# Designing a minibinder for a Halococcus cupin protein

The target is a Cupin 2 barrel domain-containing protein from Halococcus, or possibly one domain of it: MSYTKVNYEETESTQGLHFLRDPLGCEDHGVSVLDAEPNWDGFEHDHADEGEEEVYVLVDGAATITVDDEDVAMDVGDAVRVSPGTTRQITTGDEGAQFVITGAP

The starting design is a helical minibinder of 68 residues: DVKNYTEKELEEKHEEIMDLGKAWRKKNPGASHMDVIKKVEELADEYGFSPKDTRDVVQRMALWLAVH

Backbone model:
């Protein structure tokens, strides 16, 4: 097979986070969809131990990503790359937000 | 059964559960992301977490798993 297609709404999820790596069979990177509810406070985290960079692409709604205490406002179409050792946290306002999140290696 | 943790104790227990969940995943390489989430829920219950504290640590693990 030359491709795999999955609709994230048909995958199992937890708290709006849909993991796509395994359903798609990705070997070299990960990808997820986060469907964050309005007024959501995500937990801050990093990937220092894993050495993975991440990219957050906002595809619906609006959000703020806080990167090492700097607030970065995001509108639809914005993408933010975060290096592995950098702490990040997503918060949403009244609209909520939908993200595509990718990371590698 | 729900334990009353101080804010500092709760953060320490979050870190313990995160470490245990990651270790469990390494010992169970066939486990899906949702299997890891279920393990974290079981750990939170053993630690006496409230429903809110359980949701919080599950969210923390899920965000870590997003690209793993």
């Amino acid at each position: 097979m030359s491709y795999t297609k999955v609709n994230y709404e048909e995958t199992e999820s937890t708290q709006g986070l849909h993991f796509l790596r395994d359903p798609l069979g990705c070997e070299d990177h990960g990808v997820s969809v986060l469907d964050a509810e309005p007024n959501w406070d995500g937990f801050e985290h990093d990937h220092a131990d894993e050495g993975e960079e991440e990219v957050y692409v906002l595809v619906d709604g609006a959000a703020t990503i806080t990167v090492d205490d700097e607030d970065v406002a995001m509108d639809v179409g914005d993408a933010v790359r975060v290096s592995p050792g950098t702490t990040r946290q997503i918060t949403t306002g009244d609209e909520g937000a939908q993200f595509v999140i990718t990371g590698a290696p | 059964d729900v334990k009353n943790y101080t804010e500092k104790e709760l953060e320490e227990k979050h870190e313990e559960i995160m470490d245990l969940g990651k270790a469990w995943r390494k010992k169970n390489p066939g486990a899906s992301h949702m299997d890891v989430i279920k393990k974290v829920e079981e750990l939170a219950d053993e630690y006496g977490f409230s429903p809110k504290d359980t949701r919080d640590v599950v969210q923390r693990m899920a965000l870590w798993l997003a690209v793993h």

The site combines strands of the target's barrel with neighboring loops. Its strands present the hydrophobic Leu17, Phe19 and Ile101. One loop carries Thr14 and Gln15, while another runs from Trp40, Phe43 and His45 to the acidic Asp49, Glu50 and Glu52. The binder lays its third helix and C-terminal tail across this surface, with further contacts from its first and second helices.

All structures and binding outcomes here are predicted from models of the target and binder together, and none is measured. Each candidate makes one replacement in the best design so far and is compared with it.

## The first and third helices

What happens when Lys22, in the binder's first helix, changes to Gln? The candidate ranks about the same. Lys22 only grazes the target's Glu50, and Gln has no lasting contact, so the lost charge probably contributes little in this design. The binder's Val67 gains a backbone hydrogen bond to the target's Arg21, without evident benefit. The starting design stays.

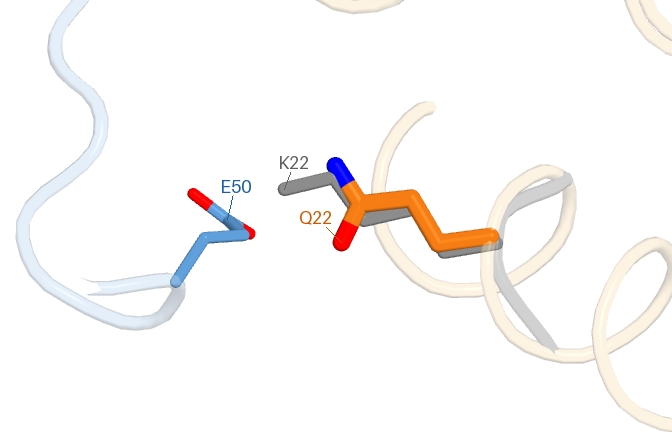
Binder Lys22 to Gln near target Glu50, with the old side chain in gray, the new one in orange and target residues in blue. Dashes in these pictures mark polar contacts in a single prediction; some don't hold up in repeat predictions, and the text doesn't count them.

How does Leu63 to Lys fare in the binder's third helix? It is predicted to be harmful. Leu rests against the target's Phe43 and His45. Lys keeps Phe43 but leaves His45 for Asp46 and Arg88, and it hydrogen bonds to the backbone of Arg88. This brings two positive charges close together, which may outweigh the new bond. The binder's Val67 also loses contact with the target's Gly30 and Ile101.

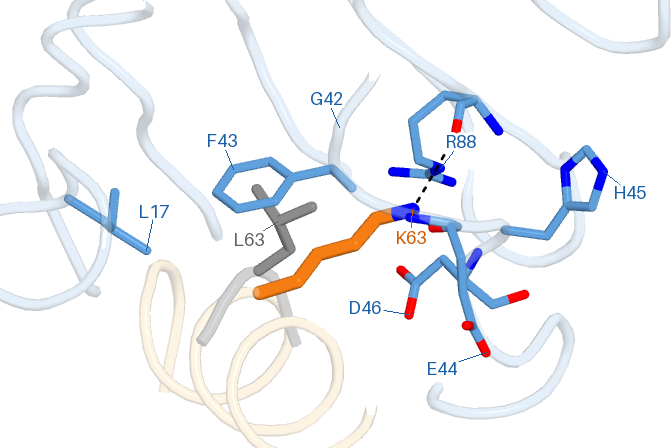
Binder Leu63 to Lys, with target Phe43, His45, Asp46 and Arg88.

And Leu63 to Met? This replacement is predicted to be harmless, though no improvement. Met keeps the target's His45 and trades Phe43 for Leu34. A flexible hydrophobic chain can apparently find comparable packing here. The binder retains Leu63.

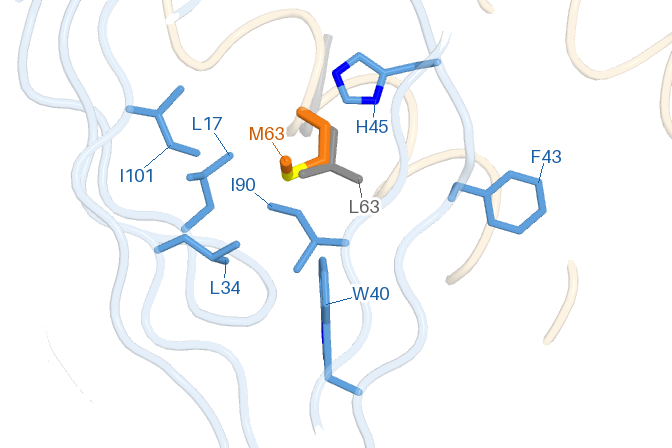
Binder Leu63 to Met, among target Leu34, Phe43 and His45.

Does Arg55 to Thr, earlier in the same helix, make a difference? The ranking is essentially unchanged. Both residues form a backbone hydrogen bond with the target's Gln15, an interaction that seems not to need a long, charged side chain. Arg55 remains.

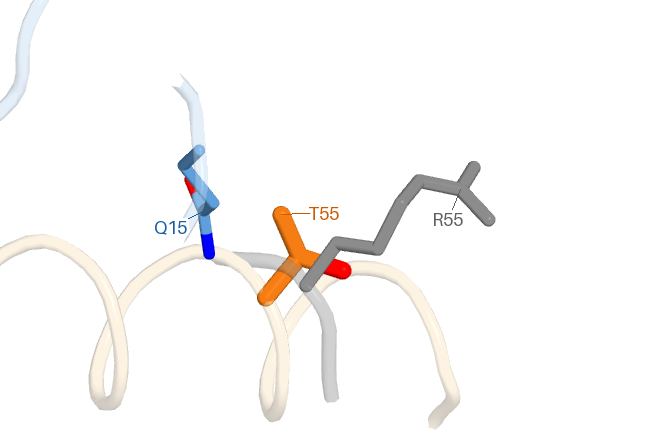
Binder Arg55 to Thr, beside target Gln15.

## The loop before the second helix and the face toward Phe43

What follows from Ser32 to Asn in the binder's loop? The candidate ranks level with the starting design. Ser brushes the target's Asp22, and Asn brushes both Asp22 and Glu12. Such glancing contacts probably leave little to gain from exchanging small polar residues, and the replacement is not kept.

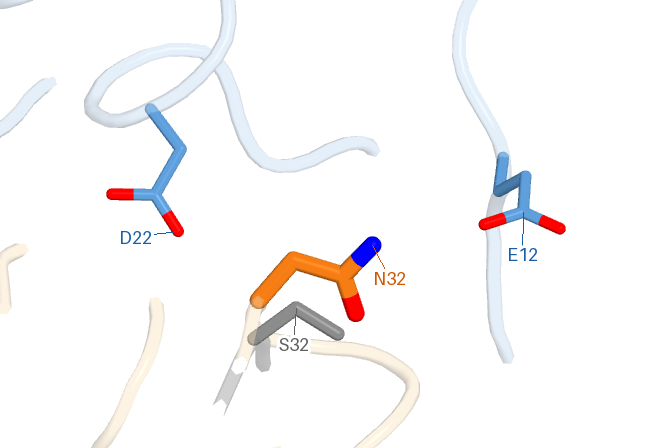
Binder Ser32 to Asn, near target Glu12 and Asp22.

What does Arg60 to His do in the binder's third helix? It ranks better and becomes the best design so far. Both side chains lie against the target's Phe43, but a compact ring may suit that aromatic surface better than a long, flexible chain. The binder's Gln59 now packs on Phe43 too, and its Val67 gains a backbone hydrogen bond to the target's Arg21. Each of those contacts also appears in an earlier candidate that brings no gain, so neither is a sufficient explanation alone.

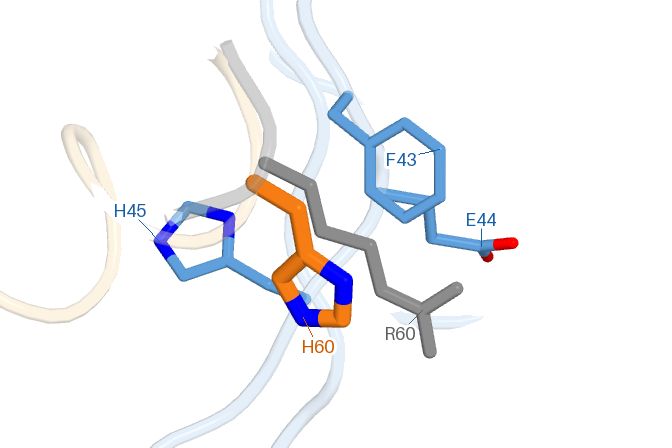
Binder Arg60 to His, with target Phe43, Glu44 and His45.

With His60 in place, how does the binder respond to Arg55 to Tyr? Its ranking holds steady. Tyr preserves the backbone hydrogen bond with the target's Gln15 and adds packing against it, while the binder's Gln59 loses its own hydrogen bond to Gln15. The gain and loss may cancel, and Arg55 stays.

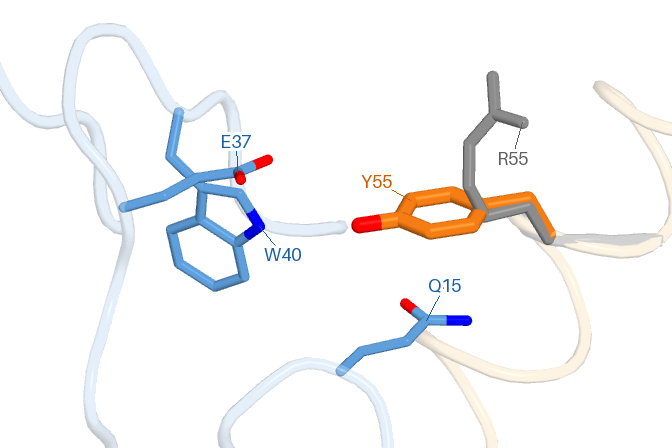
Binder Arg55 to Tyr, near target Gln15, Glu37 and Trp40.

What about His60 to Gln? This candidate ranks lower. Gln still lies against the target's Phe43 and even adds a hydrogen bond to the backbone of Glu44. An extra hydrogen bond need not be a net gain, since polar groups give up water to form it, and the His ring may simply fit better.

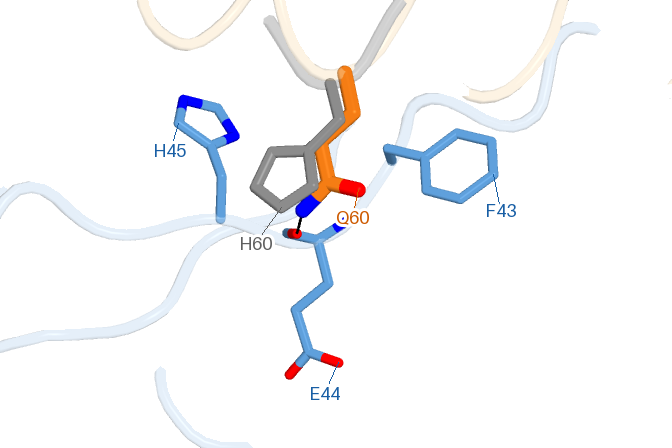
Binder His60 to Gln, beside target Phe43 and Glu44.

How does another ring, His60 to Phe, compare? The replacement is predicted to be harmful. Phe touches the target's His45 as well as Phe43, but the binder's His14 loses Phe43 and its Gln59 loses the target's Gly42. Farther away, the binder's His33 gains the target's Arg21. The larger ring may unsettle its neighbors, so aromatic character alone does not seem to be enough. His60 is retained.

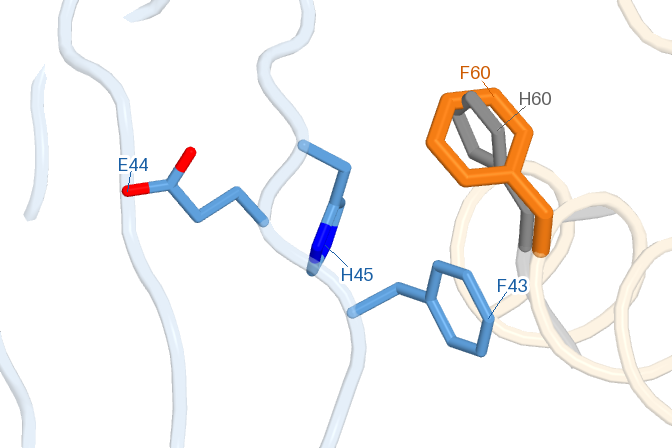
Binder His60 to Phe, beside target Phe43 and His45.

Back in the binder's loop, what is the effect of Ser32 to Lys? The candidate ranks neither higher nor lower. Lys makes firmer contact with the target's Asp22 than Ser does, though without a salt bridge. The binder's neighboring His33 also hydrogen bonds to Asp22 and touches the target's Arg21. These additions at the rim appear to count for little, and the binder keeps Ser32.

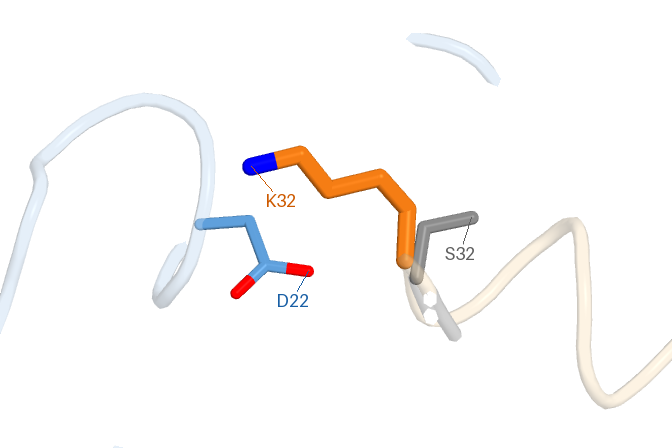
Binder Ser32 to Lys, next to target Asp22.

## The first and second helices

What comes of Arg25 to Tyr in the binder's first helix? It is predicted to be helpful and is carried forward with His60. Neither Arg nor Tyr has a lasting contact with the target, so the effect is presumably indirect. The binder's Lys22 now forms a salt bridge with the target's Asp49, and its Trp64 packs on Asp49 and moves its hydrogen bond there from Glu50. Meanwhile, the binder's Val67 loses its links to the target's Arg21 and Gly30. Tyr may alter how the helices settle against the acidic loop, but the contacts do not establish that.

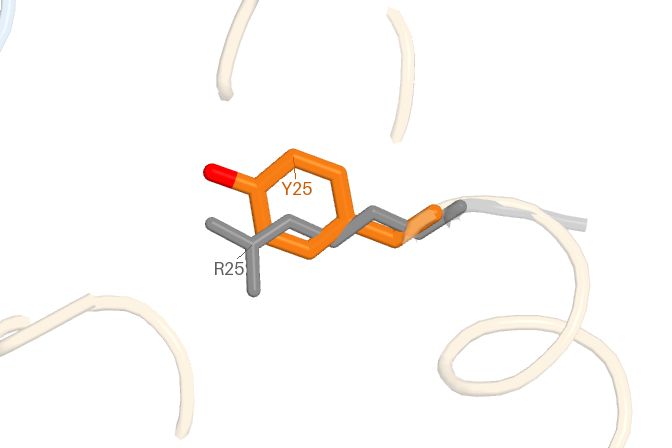
Binder Arg25 to Tyr, with no target residue close enough to be drawn.

Does His33 to Leu, in the binder's second helix, change the picture? It ranks about equal to the best design so far. Leu keeps the contact with the target's Phe19 and adds packing on Arg21 and a backbone hydrogen bond to Asp22. The binder's Met34 and Ile37 also reach Phe19, and its Tyr25 bonds to Arg21. However, its Trp64 loses the target's His47 and Asp49, so gains on one side may be paid for on the other. His33 stays.

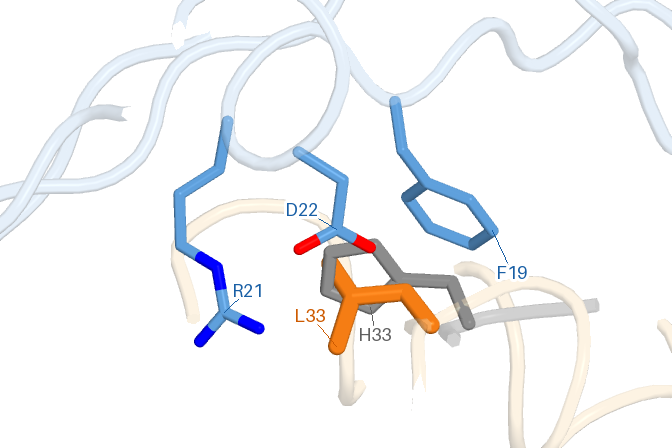
Binder His33 to Leu, with target Phe19, Arg21 and Asp22.

## The third helix opposite His45

How does the binder take to Leu63 to Ile? The candidate ranks worse. In the best design so far, Leu touches the target's Trp40, Phe43 and His45, whereas Ile touches only His45. The binder's Lys22 and Trp64 lose their bonds to the target's Asp49, and its Gln59 loses the hydrogen bond to Gln15, although a few packing contacts appear elsewhere. Ile is the same size as Leu but branches next to the backbone, which probably limits its reach and suits a helix less well.

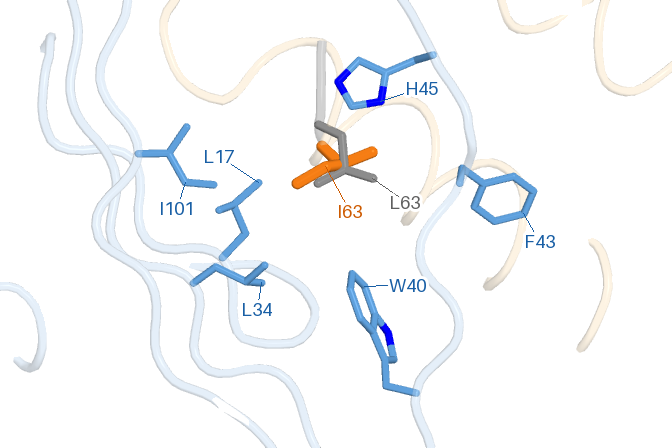
Binder Leu63 to Ile, among target Trp40, Phe43 and His45.

What if the replacement is Leu63 to Phe? It, too, ranks lower. Phe keeps the target's Trp40 and His45 and exchanges Phe43 for Leu34. The binder's Trp64 leaves the target's Asp49 and hydrogen bonds to Glu50, which also gains a salt bridge from the binder's Lys22. Met makes the same Phe43-for-Leu34 exchange without harm, so the likelier problem is the ring's bulk and rigidity.

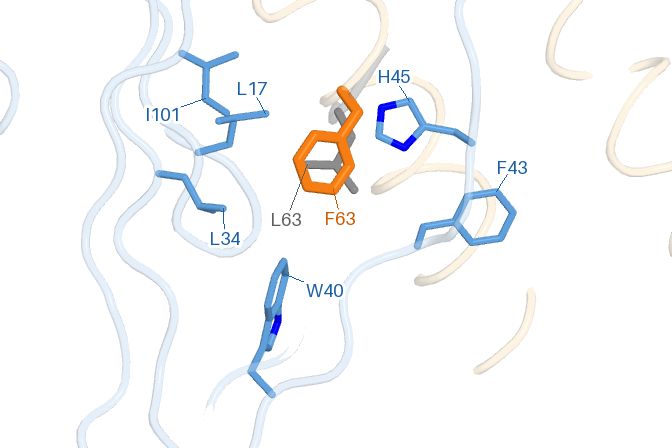
Binder Leu63 to Phe, among target Leu34, Trp40, Phe43 and His45.

Where does Leu63 to Asp land? It ranks far worse. Of Leu's three aromatic partners on the target, Asp retains only His45, and the binder's Lys22 and Trp64 both let go of the target's Asp49. A short, negative side chain probably leaves hydrophobic space unfilled, and it may be poorly solvated next to an already acidic loop. Leu63 remains.

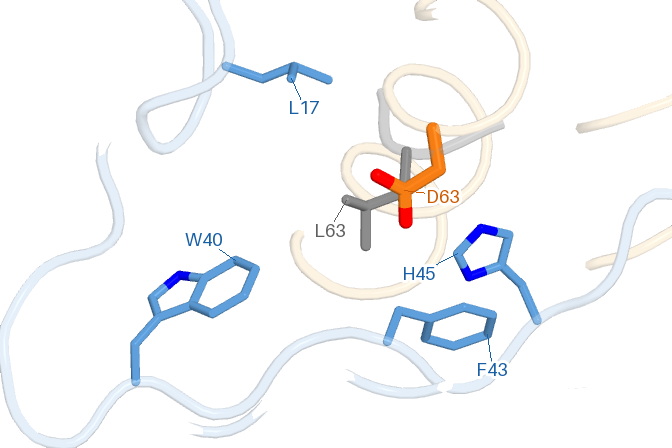
Binder Leu63 to Asp, with target Trp40, Phe43 and His45.

## The tail and the adjoining helix

What does His68 to Lys do at the binder's C-terminus? The candidate ranks higher and becomes the best design so far, retaining Tyr25 and His60. His lies against the target's Glu50 and Glu52 and hydrogen bonds to Glu52. Lys keeps both contacts and forms a salt bridge with each. His is mostly uncharged at neutral pH, so a full positive charge likely complements this acidic pair better. Elsewhere, the binder's Met34 gains the target's Phe19, and its Val67 takes over from Trp64 in touching the target's His47.

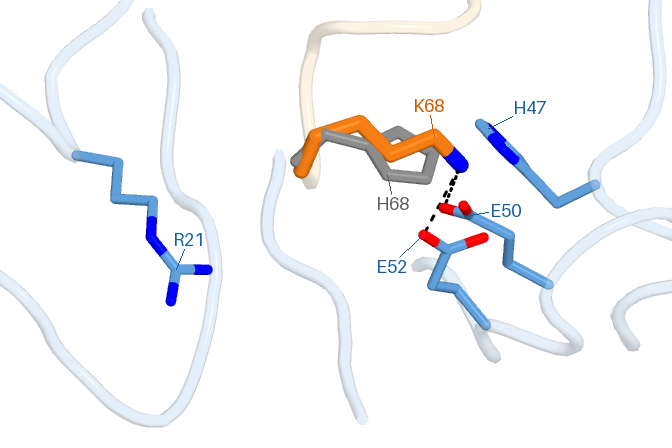
Binder His68 to Lys, with target Glu50 and Glu52.

What is the result of Ala62 to Phe in the binder's third helix? This replacement is predicted to be harmful. Ala only skims the target's Thr14, Leu17 and Phe19, while Phe presses against Thr14, Gln15 and Leu17. The binder's Gln59 loses both its packing and its hydrogen bond with Gln15, and its Trp64 no longer packs on the target's Glu50. The ring seems to displace existing contacts as it makes its own, and Ala62 is kept.

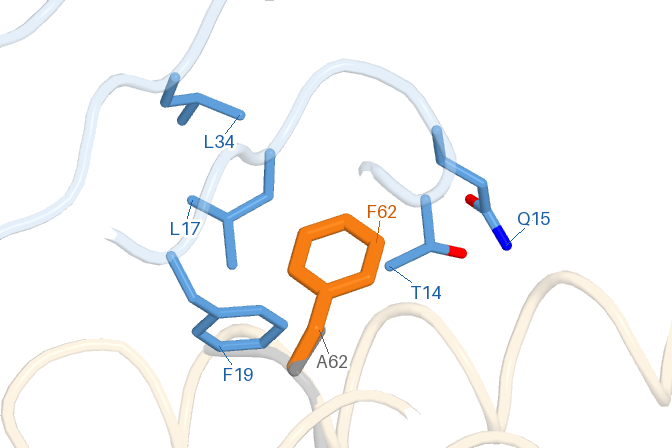
Binder Ala62 to Phe, among target Thr14, Gln15, Leu17 and Phe19.

How does His60 to Glu fare? It ranks lower. Glu still rests on the target's Phe43, and the only contact lost is between the binder's Trp64 and the target's Glu50. That says little about the cause. Like Gln, Glu lacks the compact ring, and its charge may be unwelcome near the target's Glu44. His60 stays.

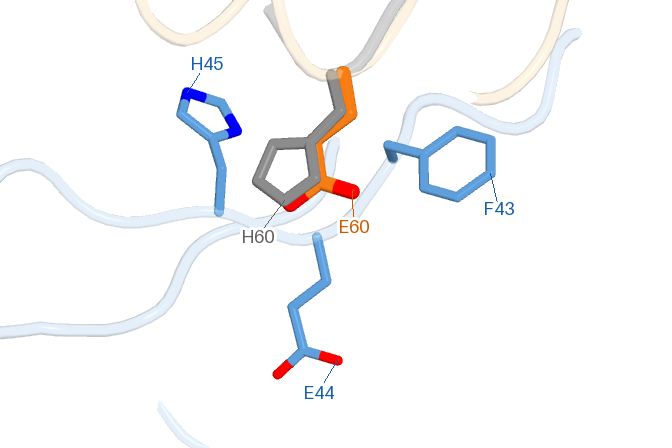
Binder His60 to Glu, near target Phe43, Glu44 and His45.

Now that the binder carries Lys68, what happens with Leu63 to Ile? Again the candidate ranks worse. Ile keeps the target's His45 but loses Phe43. The binder's Lys22 loses its salt bridge to the target's Asp49, and its Gln59 parts from Gln15, while its Ala66 gains the target's Ile101. Similar losses in two backgrounds support the idea that Ile's shape fits poorly here.

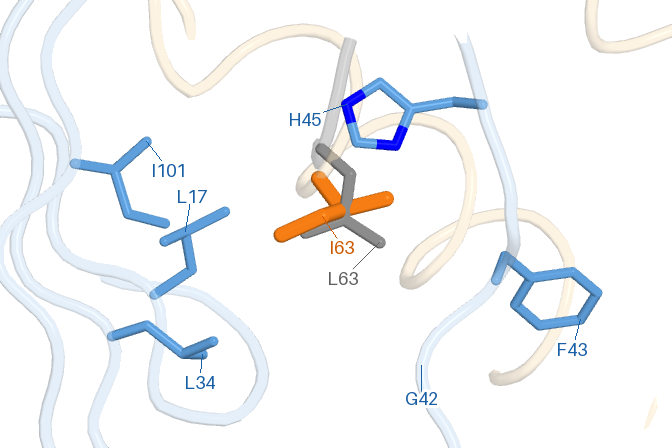
Binder Leu63 to Ile in the Lys68 design, with target Phe43, His45 and Ile101.

## What this target wants from a binder

The best design overall combines Arg25 to Tyr, Arg60 to His and His68 to Lys. It ranks far better than the starting design, and its interface is predicted with confidence.

Its sequence is: DVKNYTEKELEEKHEEIMDLGKAWYKKNPGASHMDVIKKVEELADEYGFSPKDTRDVVQHMALWLAVK

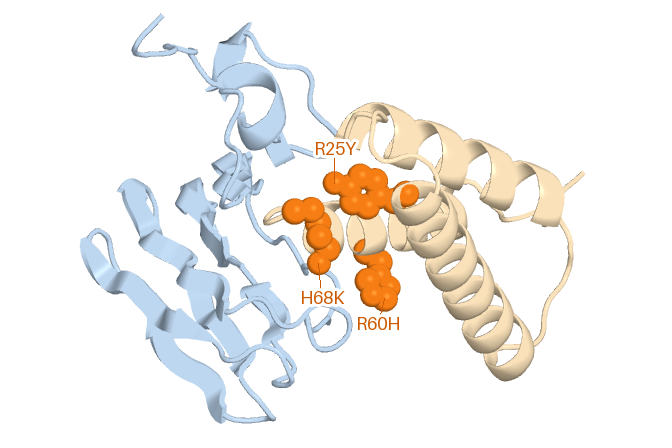
The whole final complex, with the target in pale blue, the binder in pale orange and the side chains that differ from the start as orange spheres.

The binder's third helix and tail carry most of the modeled interface. The predictions favor His at position 60, against the target's Phe43, over Arg, Gln, Phe or Glu. At position 63, beside the target's His45, they favor a medium-sized, adaptable hydrophobic residue, with Leu and Met about equal. At position 68 they favor a positive Lys facing the target's Glu50 and Glu52. They also favor Tyr over Arg at position 25, away from the target, a replacement that comes with the binder's Lys22 and Trp64 engaging the target's Asp49.

The binder's Gln59 bonds to the target's Gln15 and the backbone of Phe43, while its Met34, Leu65, Ala66 and Val67 cover the barrel's strands. These residues are never varied, so their importance is inferred from contacts alone. Binder positions 32, 33 and 55 tolerate the replacements tried, as does position 22 before its salt bridge forms.

The predictions disfavor a charge, a rigid ring or branching next to the backbone at binder position 63, and a bulky ring in place of Ala62. They favor side chains that match the local shape and charge while preserving their neighbors' contacts, since an added hydrogen bond or packing contact often brings no predicted gain.